Editing a minibinder against Bacillus subtilis YuzD

The target is the putative disulfide oxidoreductase YuzD from Bacillus subtilis.

Target sequence: MMKPVMLSVYGAENVCASCVNMPTAKDTYEWLEAALKRKYPNQPFEMQYIDIHEPPDNEHAKELAEKIRNDEYFYPLVLVEDKIVGEGNPKLKDVYEEMEKHGYTENR

Starting binder sequence: SILEEQFDADMRFMKGVPGLGEDSPEYQRAMAMWDNARTDAERNAAIDYAERAINEALDRLSQ

All structures and outcomes here come from computation, not from experiment.

Step 1 is D8G, and its predicted effect is to strengthen binding slightly. Position 8 lies in the binder's first helix, where neither aspartate nor glycine keeps a steady contact with the target. Elsewhere, binder E51 stops packing against target L92, so the contacts do not explain the gain. D8G is carried forward into the parent sequence, the best design so far and the base for the next edit.

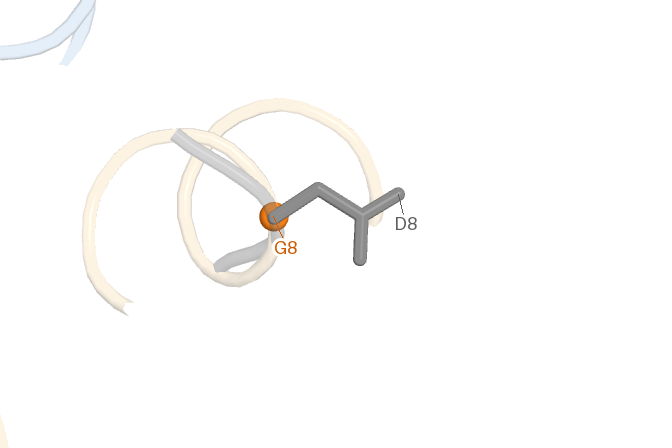
D8G, with the old side chain in gray and the new in orange; target residues, blue in the close-ups, are too distant to be drawn here. The close-ups each come from a single predicted structure, whose polar contacts are dashed; the description keeps to bonds found in a majority of the models.

Step 2 introduces A9I, which leaves predicted affinity about the same. The alanine, in helix 1, rests against target E30, and the larger isoleucine also reaches target A34. Binder R12 gains a salt bridge to target D27, but binder F13 loses target T28 and binder N44 loses a backbone hydrogen bond to target R38. These and other shifts may cancel out. The parent sequence keeps A9.

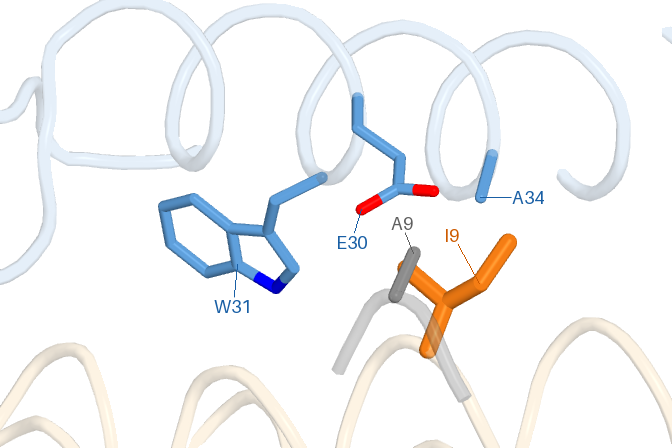
A9I beside target E30, W31 and A34.

Step 3 grafts R38K onto the parent sequence, and its modelled grip on the target is essentially unchanged. This is the binder's own R38, a loop residue distinct from the target's R38. Neither arginine nor lysine engages the target steadily, and the positive charge is preserved, which probably explains why the swap matters so little. The edit is not kept.

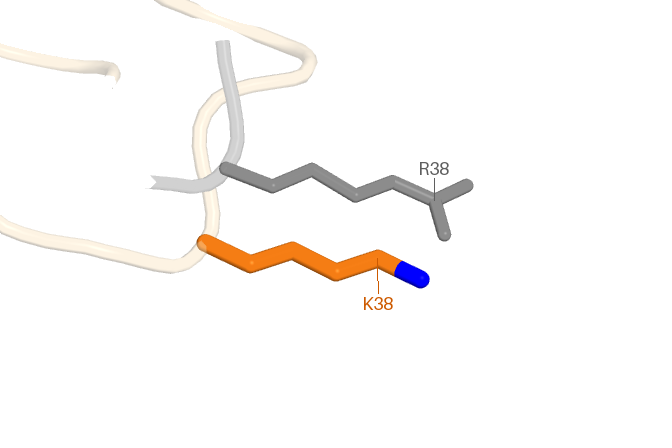
Binder edit R38K, with no target residue near enough to draw.

For step 4, F13Y, the computed binding call is no real change. Binder F13, in helix 1, lies against target P23, D27, T28 and W31, and tyrosine retains all but D27. The shared aromatic ring seems to do much the same job, while the added hydroxyl finds no hydrogen bond on the target. F13 stays.

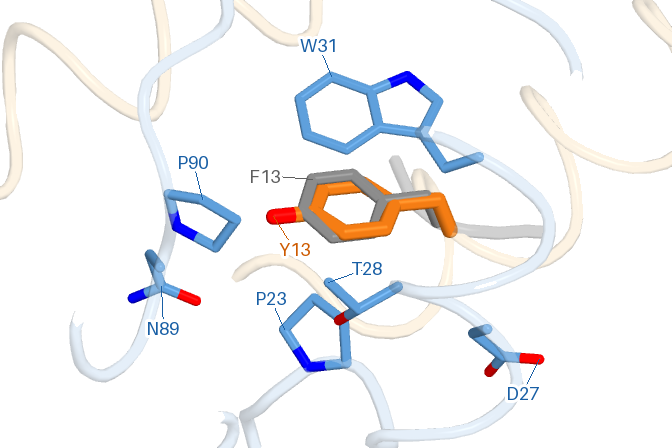
F13Y among target P23, D27, T28, W31, N89 and P90.

In step 5, P18S is predicted to leave binding much as it is. The binder's loop proline packs against target M22, whereas serine only grazes target N21. In helix 3, binder E51 gains a hydrogen bond to target W31, and binder N55 and D59 settle against target L92 and K91, respectively. Either the proline contact is worth little or these additions offset its loss. The parent sequence is unchanged.

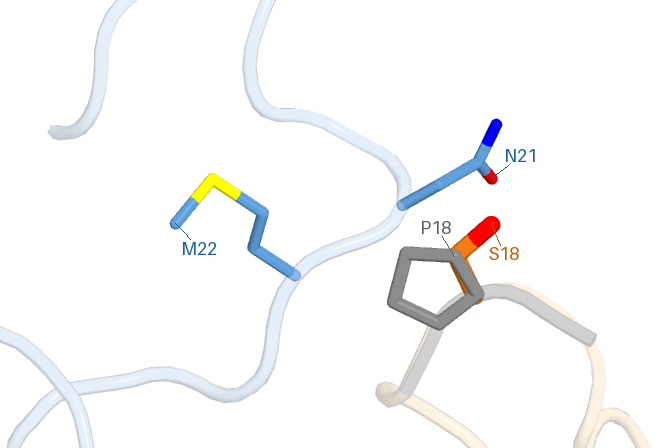
P18S next to target N21 and M22.

Introducing G16Y in step 6 decreases predicted affinity. Glycine at the end of the binder's helix 1 only brushes target N21, M22 and P23, while tyrosine packs against all of them and target V20. However, binder V17 and P18 lose their own packing on target P23 and M22, and binder A9 comes off target E30. The bulky ring appears to displace its neighbors, so more contact at one position need not improve the whole interface. G16 is retained.

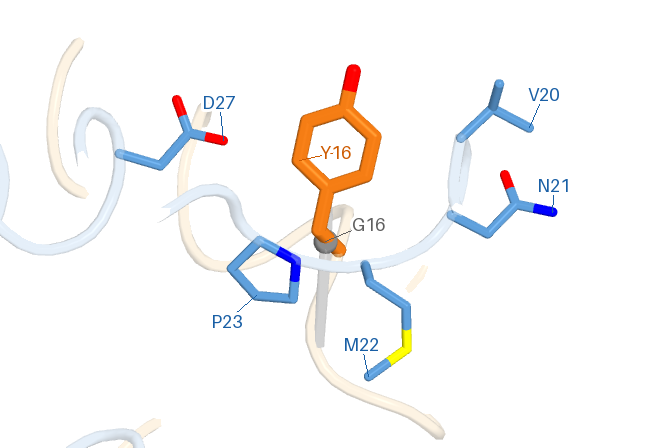
G16Y with target V20, N21, M22, P23 and D27.

Step 7 grafts Q6E/E51F onto the parent sequence and improves its modelled grip. In helix 1, binder Q6 packs against target A34 and R38, and glutamate replaces that packing with a salt bridge to the same arginine. In helix 3, binder E51 only skims target W31, A35 and L92, whereas phenylalanine packs against them. An aromatic ring plausibly suits this nonpolar patch better than a carboxylate, but the new charge pair could also help, and neither edit is tested alone. Both enter the parent sequence.

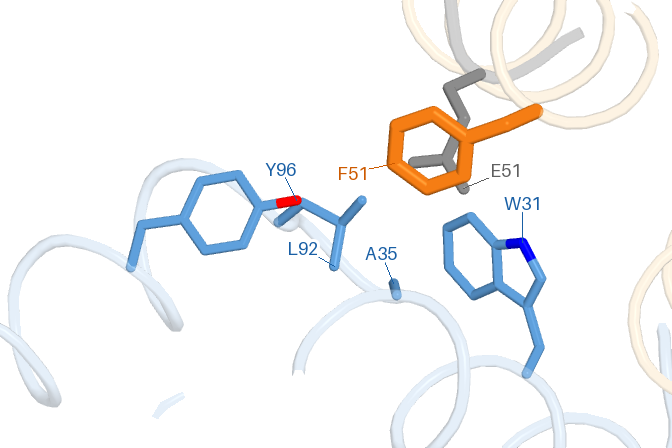
E51F with target W31, A35, L92 and Y96.

The predicted call for step 8, F13M/N55Y/L58N, is about no change. Methionine at binder position 13 keeps the contacts with target P23, T28 and W31 and adds D27. In helix 3, binder Y55 packs against target L92 and K93, where asparagine made only glancing contact with target W31 and L92. Binder N58 trades leucine's packing on target W31 for a hydrogen bond to target N89. Binder F51 also loses target L92, so the edits seem mainly to redistribute contacts. None is kept.

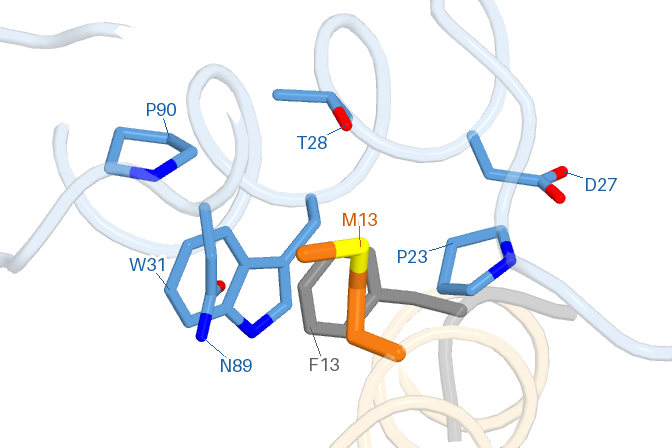
F13M among target P23, D27, T28, W31, N89 and P90.

Step 9, F13Q/I54V, probably weakens predicted binding. Binder Q13 still lies against target P23, T28 and W31 and adds a hydrogen bond to T28. Valine at binder position 54, in helix 3, touches target W31 as isoleucine does, but binder L58 loses that contact. Both edits reduce the nonpolar surface offered to the tryptophan, which may outweigh the hydrogen bond, though their effects cannot be separated. The parent sequence stands.

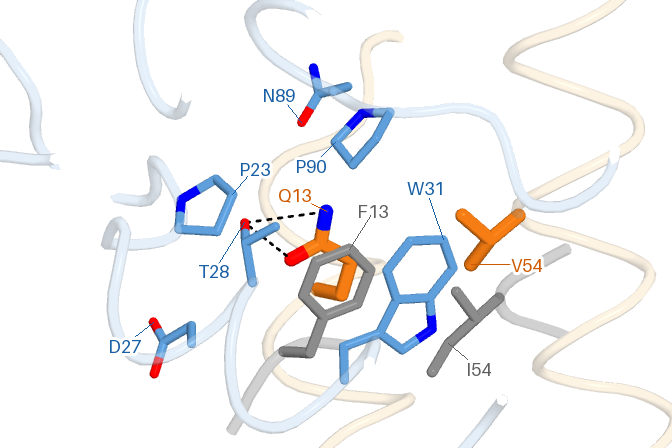
F13Q/I54V with target P23, D27, T28, W31, N89 and P90.

Introducing F13W in step 10 sharply decreases predicted affinity. Phenylalanine fits against target P23, T28 and W31, but the tryptophan variant cannot be placed reliably on the target, so its contacts are unknown. Since tyrosine is tolerated here, a reasonable inference is that the wider, fused ring of tryptophan does not fit. The edit is dropped.

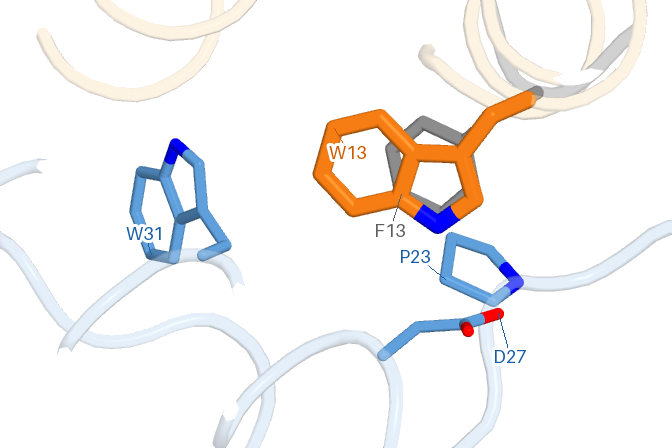
F13W, with the old binder laid onto the new pose, near target P23, D27 and W31.

Grafting A9R/F13M/N44Q onto the parent sequence in step 11 greatly loosens its modelled grip. Binder R9 spreads over target D27, E30 and W31, where alanine meets only E30, and binder M13 exchanges target T28 for D27. In helix 3, binder Q44 scarcely reaches target R38, to which asparagine makes a hydrogen bond. The salt bridges from binder E6 to target R38 and from binder R12 to target E30 also disappear. Methionine is tolerated in the step 8 combination, so suspicion leans toward A9R or N44Q, but neither is isolated. All three edits are discarded.

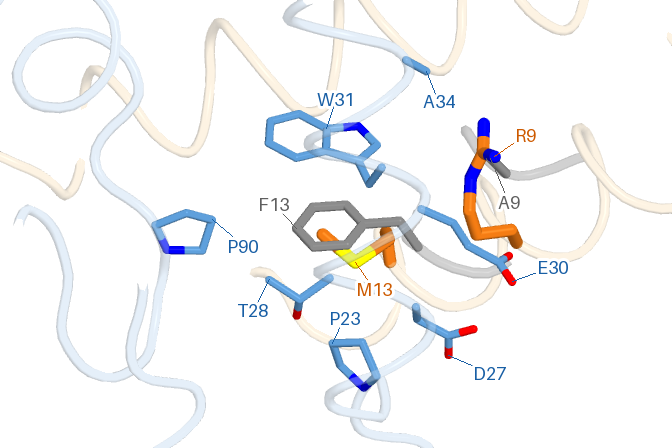
A9R/F13M with target residues including D27, E30, W31 and A34.

For step 12, D48E, the computed call is essentially no change. Aspartate and glutamate at this helix 3 position both form a salt bridge with target R38, suggesting that the flexible arginine accommodates either length of acid. Binder S62 gains a hydrogen bond to target K91 without evident benefit. D48 stays.

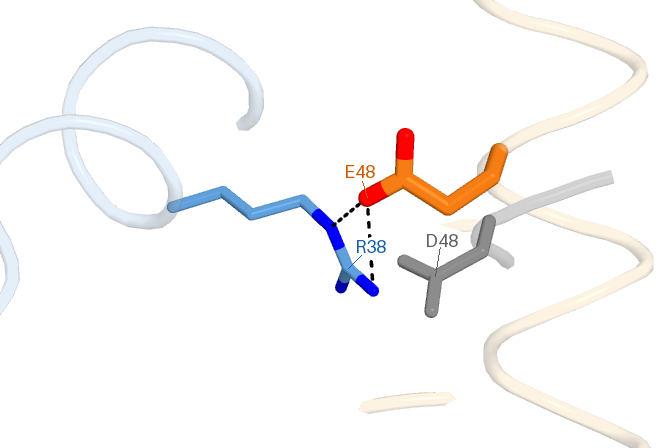
D48E beside target R38.

In step 13, V17I/N44E/I54Y is predicted to weaken binding severely. In the parent sequence, loop residue V17 lightly touches target P23, N44 hydrogen-bonds to target R38, and I54 packs against target W31. The variant has no dependable bound structure to compare with these contacts. Tyrosine might crowd the tryptophan, or glutamate might sit poorly near the binder's acidic D48, but the cause is unresolved. The edits are not kept.

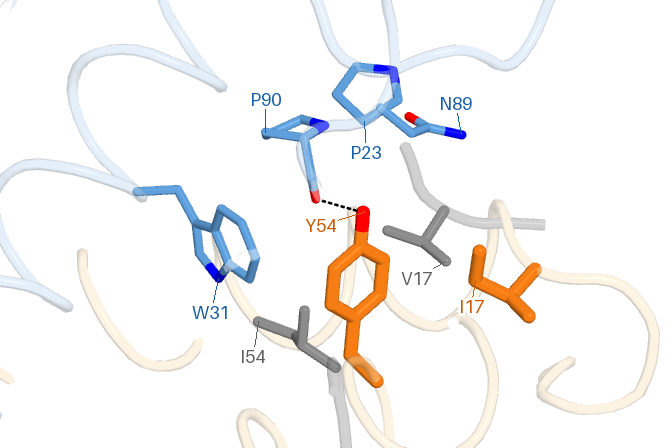
V17I/I54Y with target P23, W31, N89 and P90.

Introducing E6Q/D10Y/F51E in step 14 greatly increases predicted affinity. Binder D10, in helix 1, makes only faint contact with target W31 and A34, while tyrosine packs across target W31, A34, A35 and R38. Binder Q6 gives up glutamate's salt bridge, instead packing against target A34 and R38 and hydrogen-bonding to the arginine. Binder E51 retains only target L92 from phenylalanine's contacts. Binder D59 and S62 gain a salt bridge and a hydrogen bond, respectively, to target K91. The variant becomes the parent sequence.

Because E6Q and F51E undo step 7, this design differs from the step 1 design only by D10Y, yet it outranks even the improved step 7 design. That points to the tyrosine, which likely covers a largely nonpolar stretch of target helix that a short, charged aspartate serves poorly.

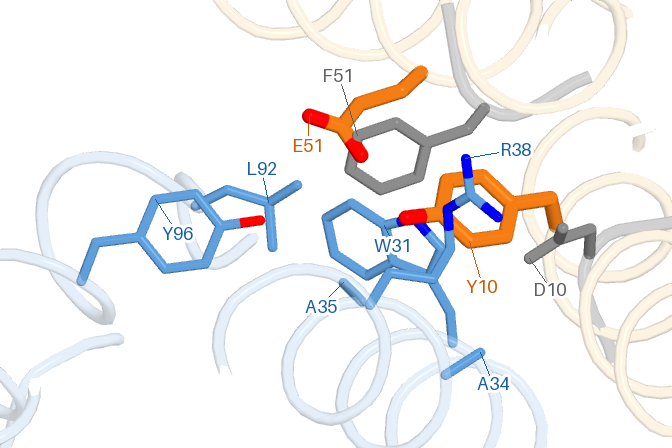
D10Y/F51E with target W31, A34, A35, R38, L92 and Y96.

The best design overall is the one from step 14. It differs from the start by D8G/D10Y, has a confidently modelled interface and is predicted to bind far better.

Final binder sequence: SILEEQFGAYMRFMKGVPGLGEDSPEYQRAMAMWDNARTDAERNAAIDYAERAINEALDRLSQ

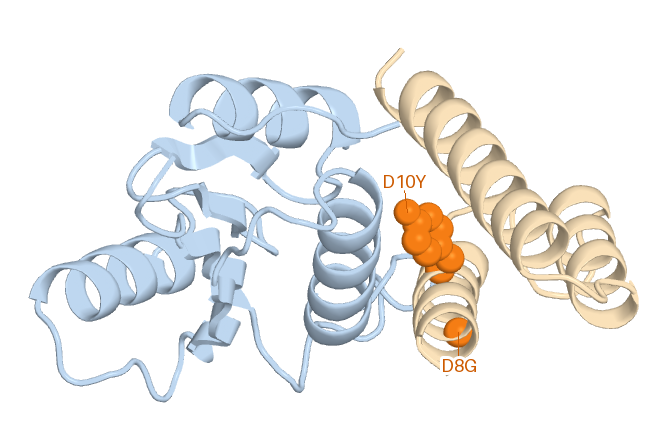
The final complex, with the target in pale blue, the binder in pale orange and the D8G/D10Y positions as orange spheres.

The predictions favor a binder that covers target W31 and its neighbors with well-fitted aromatic and aliphatic side chains. The clearest preference is tyrosine at binder position 10, supported by a phenylalanine-sized ring at 13 and isoleucine at 54. Phenylalanine at binder position 51 reaches the same patch, but it is untested alongside Y10. Around this core, the favored design meets the target's charges with polar or acidic partners: binder Q6, N44 and D48 at target R38, and binder D59 and S62 at target K91. Binder R12 supplies the positive partner for target E30.

The predictions argue against tryptophan at binder position 13 and tyrosine in place of the glycine at 16. They also disfavor A9R/F13M/N44Q, V17I/N44E/I54Y and probably F13Q/I54V, though only as combinations. The binder edits A9I, F13Y, P18S, R38K and D48E are tolerated but bring no predicted gain.